A methionine on a β-strand of the target, a conjugal transfer protein from Bacillota, marked the binding site, offering backbone for hydrogen bonding beside a largely hydrophobic sheet. The binder was a 70-residue minibinder. Every structure and binding outcome described here was computed rather than measured.

Target sequence: NDIPVSSAVNGVQIWSVTQADENQFSVIFTVEQLITENGSTKTVRSAYEVTVYVDGSGNMVLTKNPTITSIPVKSGYTPKAKESDGTVDAVTTDEINEFLTTFFKLYPTATAKELSYYVNEGVLKPIGKDYVFSELVNPIYNRIDSQVTVSVAVKYLDQQTKATQVSQFDLVLEKSGSNWKIIK

Starting binder sequence: QKLFYMNRPKSSDNRSEQRLLFLDLFIALVMIKYLSSSDEDAEEQIEEFLKKIKSLDKELSDADFYFEIQ

Backbone model:
Amino acid sequence: NDIPVSSAVNGVQIWSVTQADENQFSVIFTVEQLITENGSTKTVRSAYEVTVYVDGSGNMVLTKNPTITSIPVKSGYTPKAKESDGTVDAVTTDEINEFLTTFFKLYPTATAKELSYYVNEGVLKPIGKDYVFSELVNPIYNRIDSQVTVSVAVKYLDQQTKATQVSQFDLVLEKSGSNWKIIK
Amino acid sequence: QKLFYMNRPKSSDNRSEQRLLFLDLFIALVMIKYLSSSDEDAEEQIEEFLKKIKSLDKELSDADFYFEIQ
């Protein structure tokens, strides 16, 4: 029991935050540990996932213990999951960009009735925030059958705090006639 | 399962930049506690970590972070 082994957390790097449920978020991150054994020190990197509950005041509770997972790879290979597969043409891309820009400009202050023109019932809730839309960041659109999946980060300016808010949205769109709608 | 909880400090605001900093801090504290071999070691590491964060607060801005909200 007298093996001289020590471990210190040197840092944490968040890779992704995904909403799992209302006020619950899945966070994938790496931890760098400095391990000292028999006078030798080495760095070990591990990846974990946790689930965190965050209330409207910003208080945080861990709701799932850390679970080890695969370390994100940065060497010569870029993960494919966040790239366009070329199934959405330029004209459709422009239409979707315009639709999402219009929607996200409205969304911070939209009532449930206003949302119903853009979003199927129950898909997104009113948020009632004094945010000003800034831009869509890295929109990725992929067609699956008659629908288009959307992965996009939305940048808002919070007018009360003057801070930038960045929110990731993963949506499914469908076009009926000439109108787009968020169905998921 | 241990309950891990952190209040947002009263003197801070609830801006997105501050929430990302608090998430990063919260996860670091959780992992220090989770990976430590004893409660005493965890408390020492936590105190040291908080001192470093307080000195580097401006450098931990949210410019490099993204998170997903449905």

In the starting model, the binder's first strand paired with target M60 and L62, its first helix lay across the sheet, and its second helix reached the backbone of target S7 and V9.

The first step changed binder Y to N at position 5 and F to N at position 26. On the strand, Y5 had touched target N59 and V61; on the first helix, F26 had covered target V52, M60, V61 and L62. Compared with the start, the pair was predicted to reduce affinity greatly and was dropped. No reliable binding arrangement emerged, probably because small polar amides could not replace the rings' hydrophobic surface.

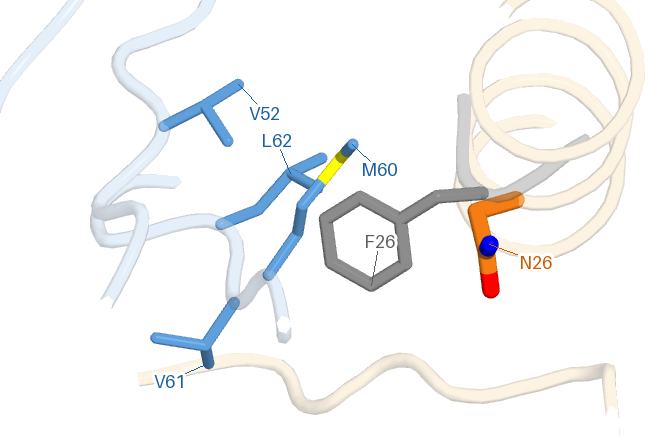
F to N at position 26, with the old side chain gray, the new one orange, and target V52, M60, V61 and L62 blue. Only one of the repeated predictions is pictured each time, with dashes for its possible hydrogen bonds; some don't hold up in repeat predictions, and the text doesn't count them.

Step two replaced I with L at position 27, a first-helix residue resting on target V12, I14, V27 and F29. Against the start, it likely won on binding and became the best design so far. L27 touched only target I14 and F29, while binder N7 gained contact with target N59. Leucine may have offered a compact hydrophobic shape better suited to a helix than β-branched isoleucine.

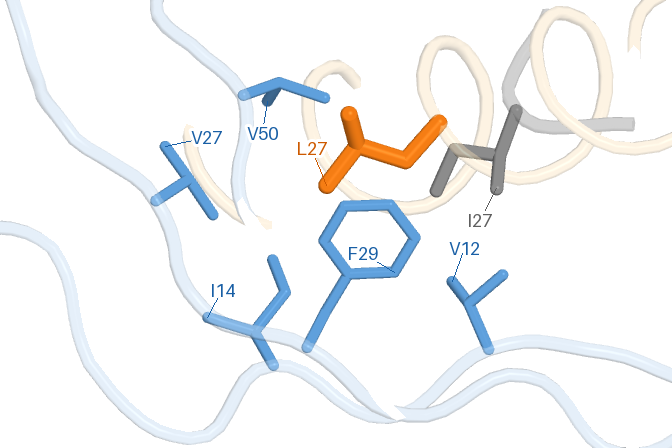
I to L at position 27, beside target V12, I14, V27 and F29.

Step three changed L to A at position 20 and L to I at position 35, both in the first helix. L20 had grazed target I14, and L35 had lain against target Q33. The replacements made predicted binding weaker and were discarded. I35 added target V9, but A20 made no lasting contact, and binder N14 lost its hydrogen bond to the backbone of target G56. Either the smaller alanine or the β-branched isoleucine could have been responsible.

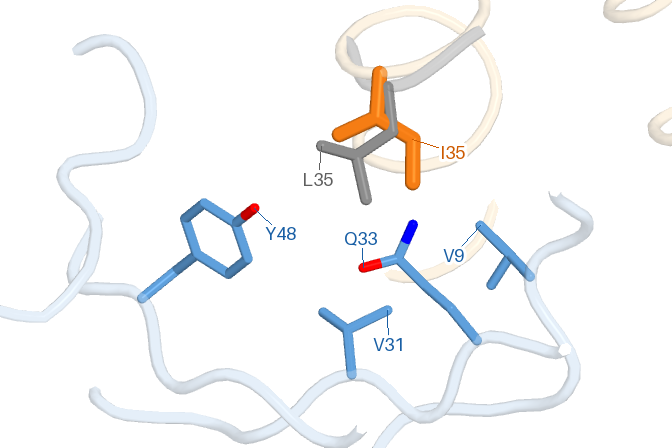
L to I at position 35, beside target V9, V31, Q33 and Y48.

Step four tried L to V at position 27 and Q to E at position 45. L27 had touched target I14 and F29; Q45, in the second helix, had touched target A8 and hydrogen-bonded to the backbone of S7 and V9. Relative to the best design so far, modelled affinity was lowered, and neither was kept. V27 traded target I14 for V12, and E45 lost the S7 bond. Valine's shorter reach or the missing glutamine amide may have mattered.

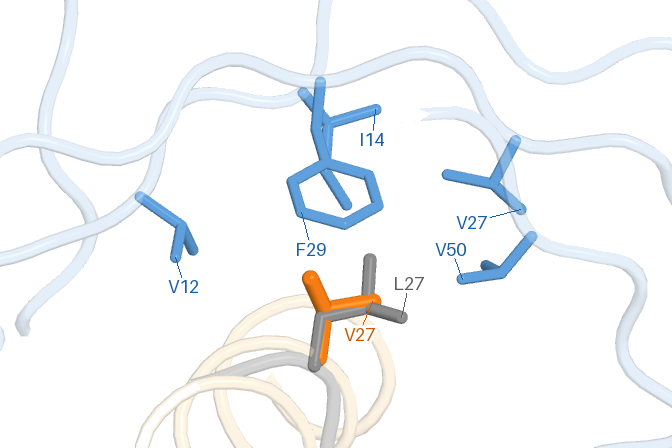
L to V at position 27, beside target V12, I14 and F29.

Step five combined N to H at position 14 with L to M at position 27. Loop residue N14 had bonded to the backbone of target G56, and L27 had met target I14 and F29. The computed verdict was a loss, so both originals stayed. M27 additionally reached target V27 and V50, whereas H14 held no stable contact. The lost bond, or methionine's flexibility, may have outweighed the wider packing.

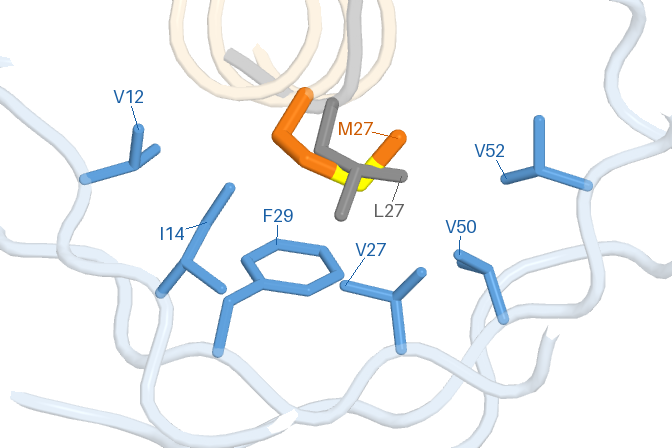
L to M at position 27, beside target I14, V27, F29 and V50.

Step six changed R to P at position 8, F to Y at position 49 and L to K at position 56. Loop residue R8 had hydrogen-bonded to target S57 and N59 and touched S57 and G58. In the second helix, F49 had brushed target N10, and L56 had lacked a steady partner. Predicted affinity came out ahead, and all three were carried forward. P8 lay against target G58 and N59, Y49 met target G11, and binder K52 bonded to the backbone of target N10; K56 remained unengaged. A stiffer loop or a better-seated helix may have helped, but no replacement was tested alone.

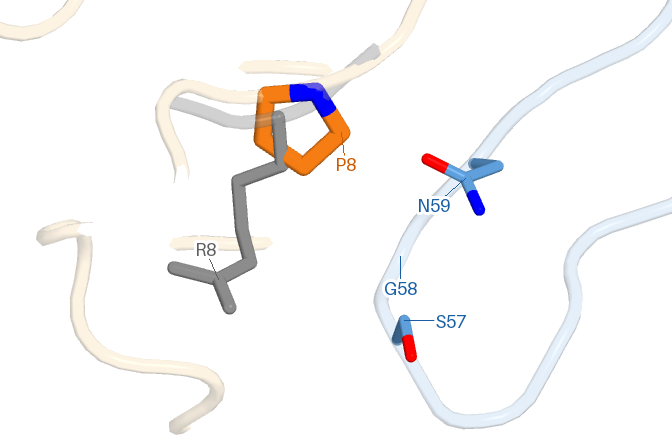
R to P at position 8, near target S57, G58 and N59, with the old binder overlaid on the new pose.

Step seven changed Y to F at position 5, where the ring had rested on target V61. This was predicted to preserve affinity, and Y5 stayed. F5 made the same contact, suggesting that the hydroxyl contributed little.

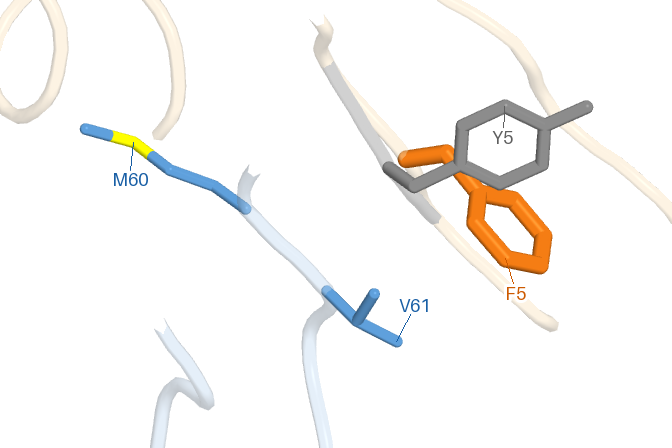
Y to F at position 5, beside target M60 and V61.

Step eight changed M to K at position 6 and L to Y at position 23. M6 had paired with the backbone of target M60, and first-helix L23 had sat among target I14, V27 and M60. Against the best design so far, the variant likely lost heavily on binding and was dropped. The binder shifted: K6 made no stable contact, F4 and Y5 left the target strand, and Y23 kept only target I14 and M60. New contacts from binder D24 and V30 to target V12 and L62, respectively, did not compensate. A charge beside hydrophobic residues, an oversized ring, or both probably disrupted the strand pairing.

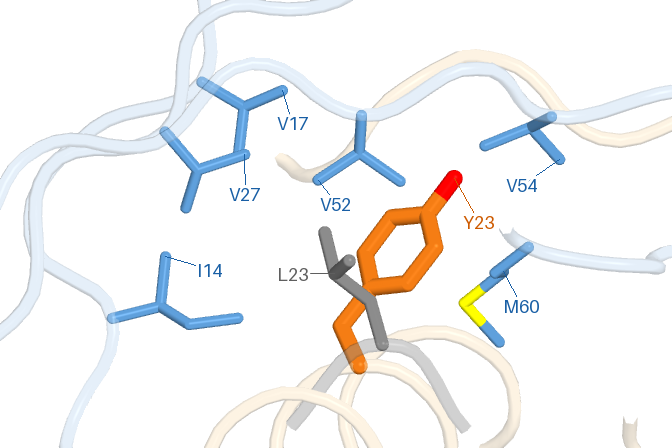
L to Y at position 23, beside target I14, V27, V52 and M60.

Step nine changed F to Y at position 22, a first-helix residue that had skimmed target M60. Expected binding was essentially no different, and F22 stayed. Y22 made the same marginal contact, as suited a position at the interface rim.

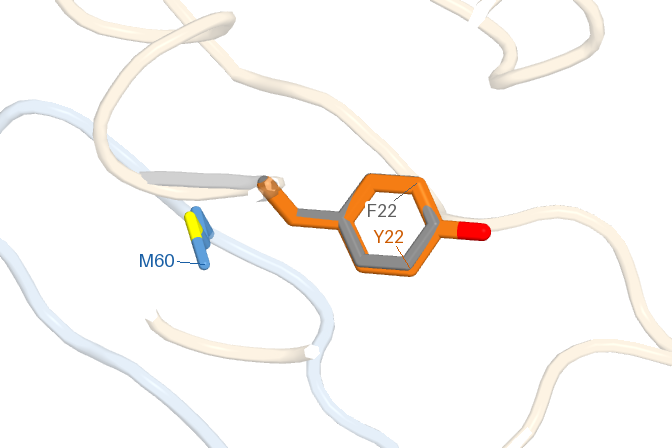
F to Y at position 22, beside target M60.

Step ten tried L to F at position 35, where leucine had touched target Q33. Modelled affinity was neither clearly raised nor lowered, so L35 remained. The ring also reached target V9, Y48 and Q165, but binder Q45 lost its bond to the backbone of target V9, perhaps cancelling the added packing.

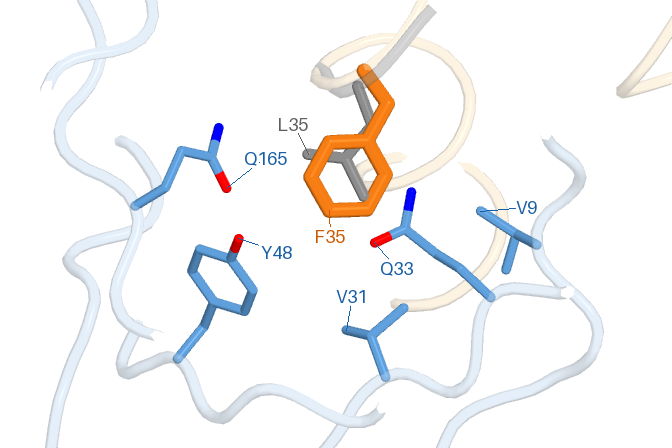
L to F at position 35, near target V9, Q33, Y48 and Q165, with the old binder overlaid.

Step eleven combined F to Y at position 4 with M to L at position 6. These strand residues had paired with the backbone of target L62 and M60, respectively, and F4 had also leaned on L62. The computed verdict was a gain, and both were adopted. Those contacts persisted, while L6 now packed against target M60 and binder V30 met target L62, although binder K52 lost its bond to target N10. Closer hydrophobic packing around the paired strands was a plausible cause, though the two contributions were not separated.

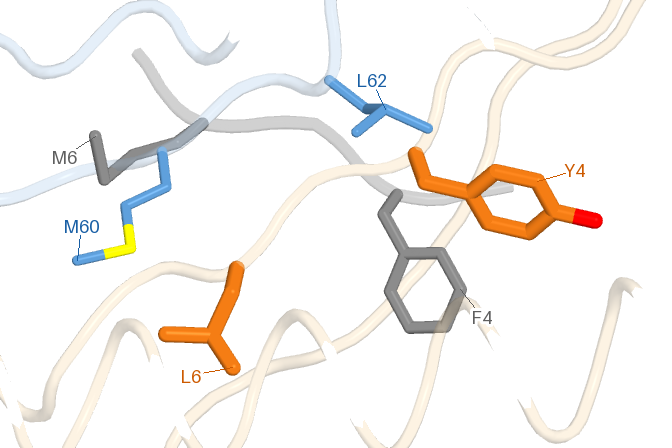
F to Y at position 4 and M to L at position 6, beside target M60 and L62.

Step twelve changed L to Q at position 3 and L to F at position 35. On the strand, L3 had grazed target L62; L35 had touched target Q33. Predicted affinity came out behind that of the best design so far, and the pair was discarded. Q3 still grazed L62, and F35 contacted target V9, V31, Q33 and Y48. Since F35 alone had tied in an earlier design, suspicion fell on Q3, although its contacts offered no explanation.

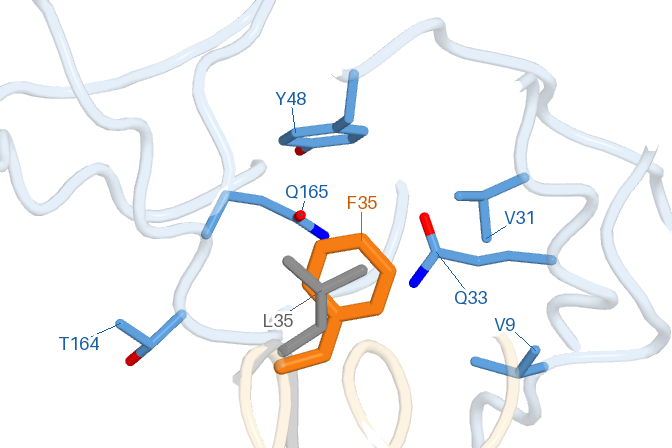
L to F at position 35, near target V9, V31, Q33 and Y48, with the old binder overlaid.

Step thirteen paired L to Q at position 3 with D to Q at position 24. L3 had lightly touched target L62, and first-helix D24 had brushed target V12 and I14. The pair was predicted to reduce affinity sharply and was not kept. Q24 packed against target V12 and bonded to its backbone, but Q3 disengaged, binder L6 stopped packing against target M60, and binder N14 lost its bond to target G56. The local gain apparently came with a poorer fit elsewhere.

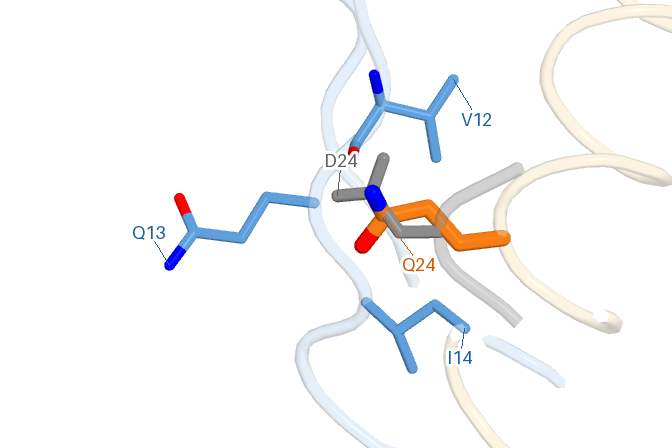
D to Q at position 24, near target V12, Q13 and I14, with the old binder overlaid.

Step fourteen changed N to K at position 7, F to Y at position 22 and S to K at position 37. Strand residue N7 had rested on target N59, F22 had skimmed target M60, and loop residue S37 had lacked a regular contact. The variant likely lost on binding and was set aside. K37 bonded to the backbone of target V5 and Y22 still skimmed M60, but K7 scarcely reached N59. Given the earlier tie for Y22, one or both lysines were the likelier cause.

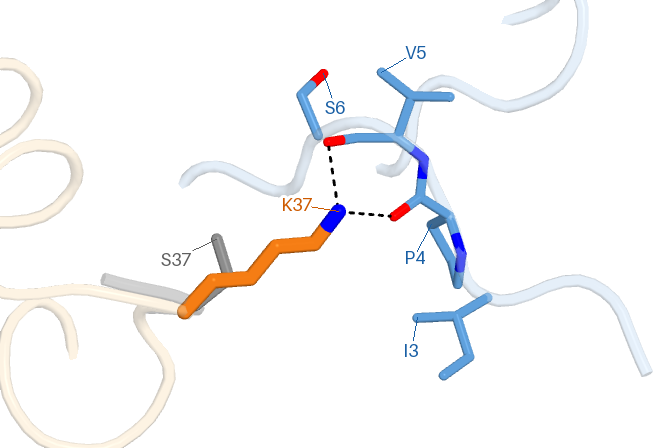
S to K at position 37, near target I3, P4, V5 and S6, with the old binder overlaid.

Step fifteen changed L to Y at position 6, E to L at position 17 and K to R at position 52. L6 had paired with and packed against target M60, first-helix E17 had made no steady contact, and second-helix K52 had brushed target N10. Together they made predicted binding much weaker and were rejected. Y6 kept the backbone bond without the packing, L17 stayed unengaged, and R52 grazed target V9 and N10. Binder R19 moved from target G56 to E22, N23 and F25, while binder N7 and L23 lost target N59 and V52, respectively. The tyrosine may have been too bulky beside M60, though it was not tested alone.

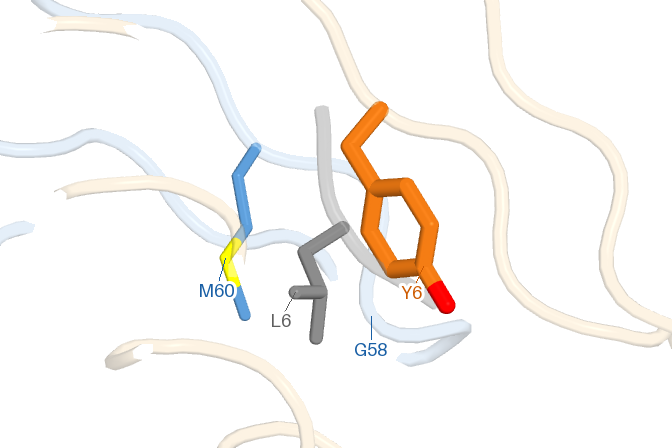
L to Y at position 6, beside target G58 and M60.

The best design overall came from step eleven and carried Y4, L6, P8, L27, Y49 and K56. It was predicted to bind far better than the start, with a confidently modelled interface.

Final binder sequence: QKLYYLNPPKSSDNRSEQRLLFLDLFLALVMIKYLSSSDEDAEEQIEEYLKKIKSKDKELSDADFYFEIQ

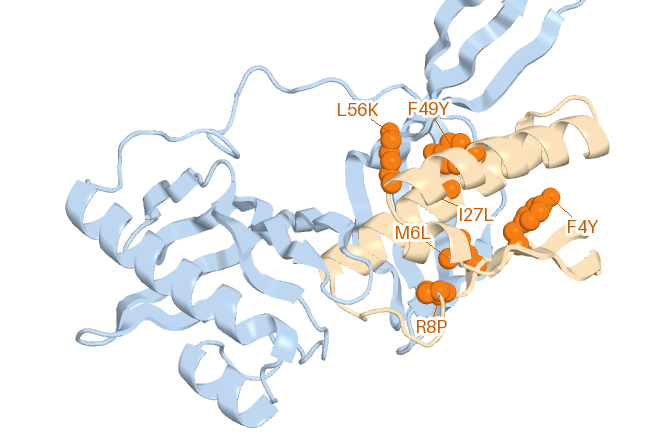
The final complex, with the target pale blue, the binder pale orange, and side chains differing from the start as orange spheres.

The predictions favored a binder strand paired with target M60 and L62, with aromatic rings at positions 4 and 5, leucine at 6, and asparagine and proline at 7 and 8 against target N59. They also favored a hydrophobic helix face, with binder L23, F26, L27 and M31 covering the sheet, flanked by hydrogen bonds from binder N14, R19 and Q45 to the target backbone. Extra contacts alone did not ensure better predicted affinity, and hydroxyls at positions 5 and 22 mattered little. The changes to avoid, all inferred from combined replacements, were small polar residues at 5 and 26, lysine or tyrosine at 6, tyrosine at 23, and glutamine at 3 and 24.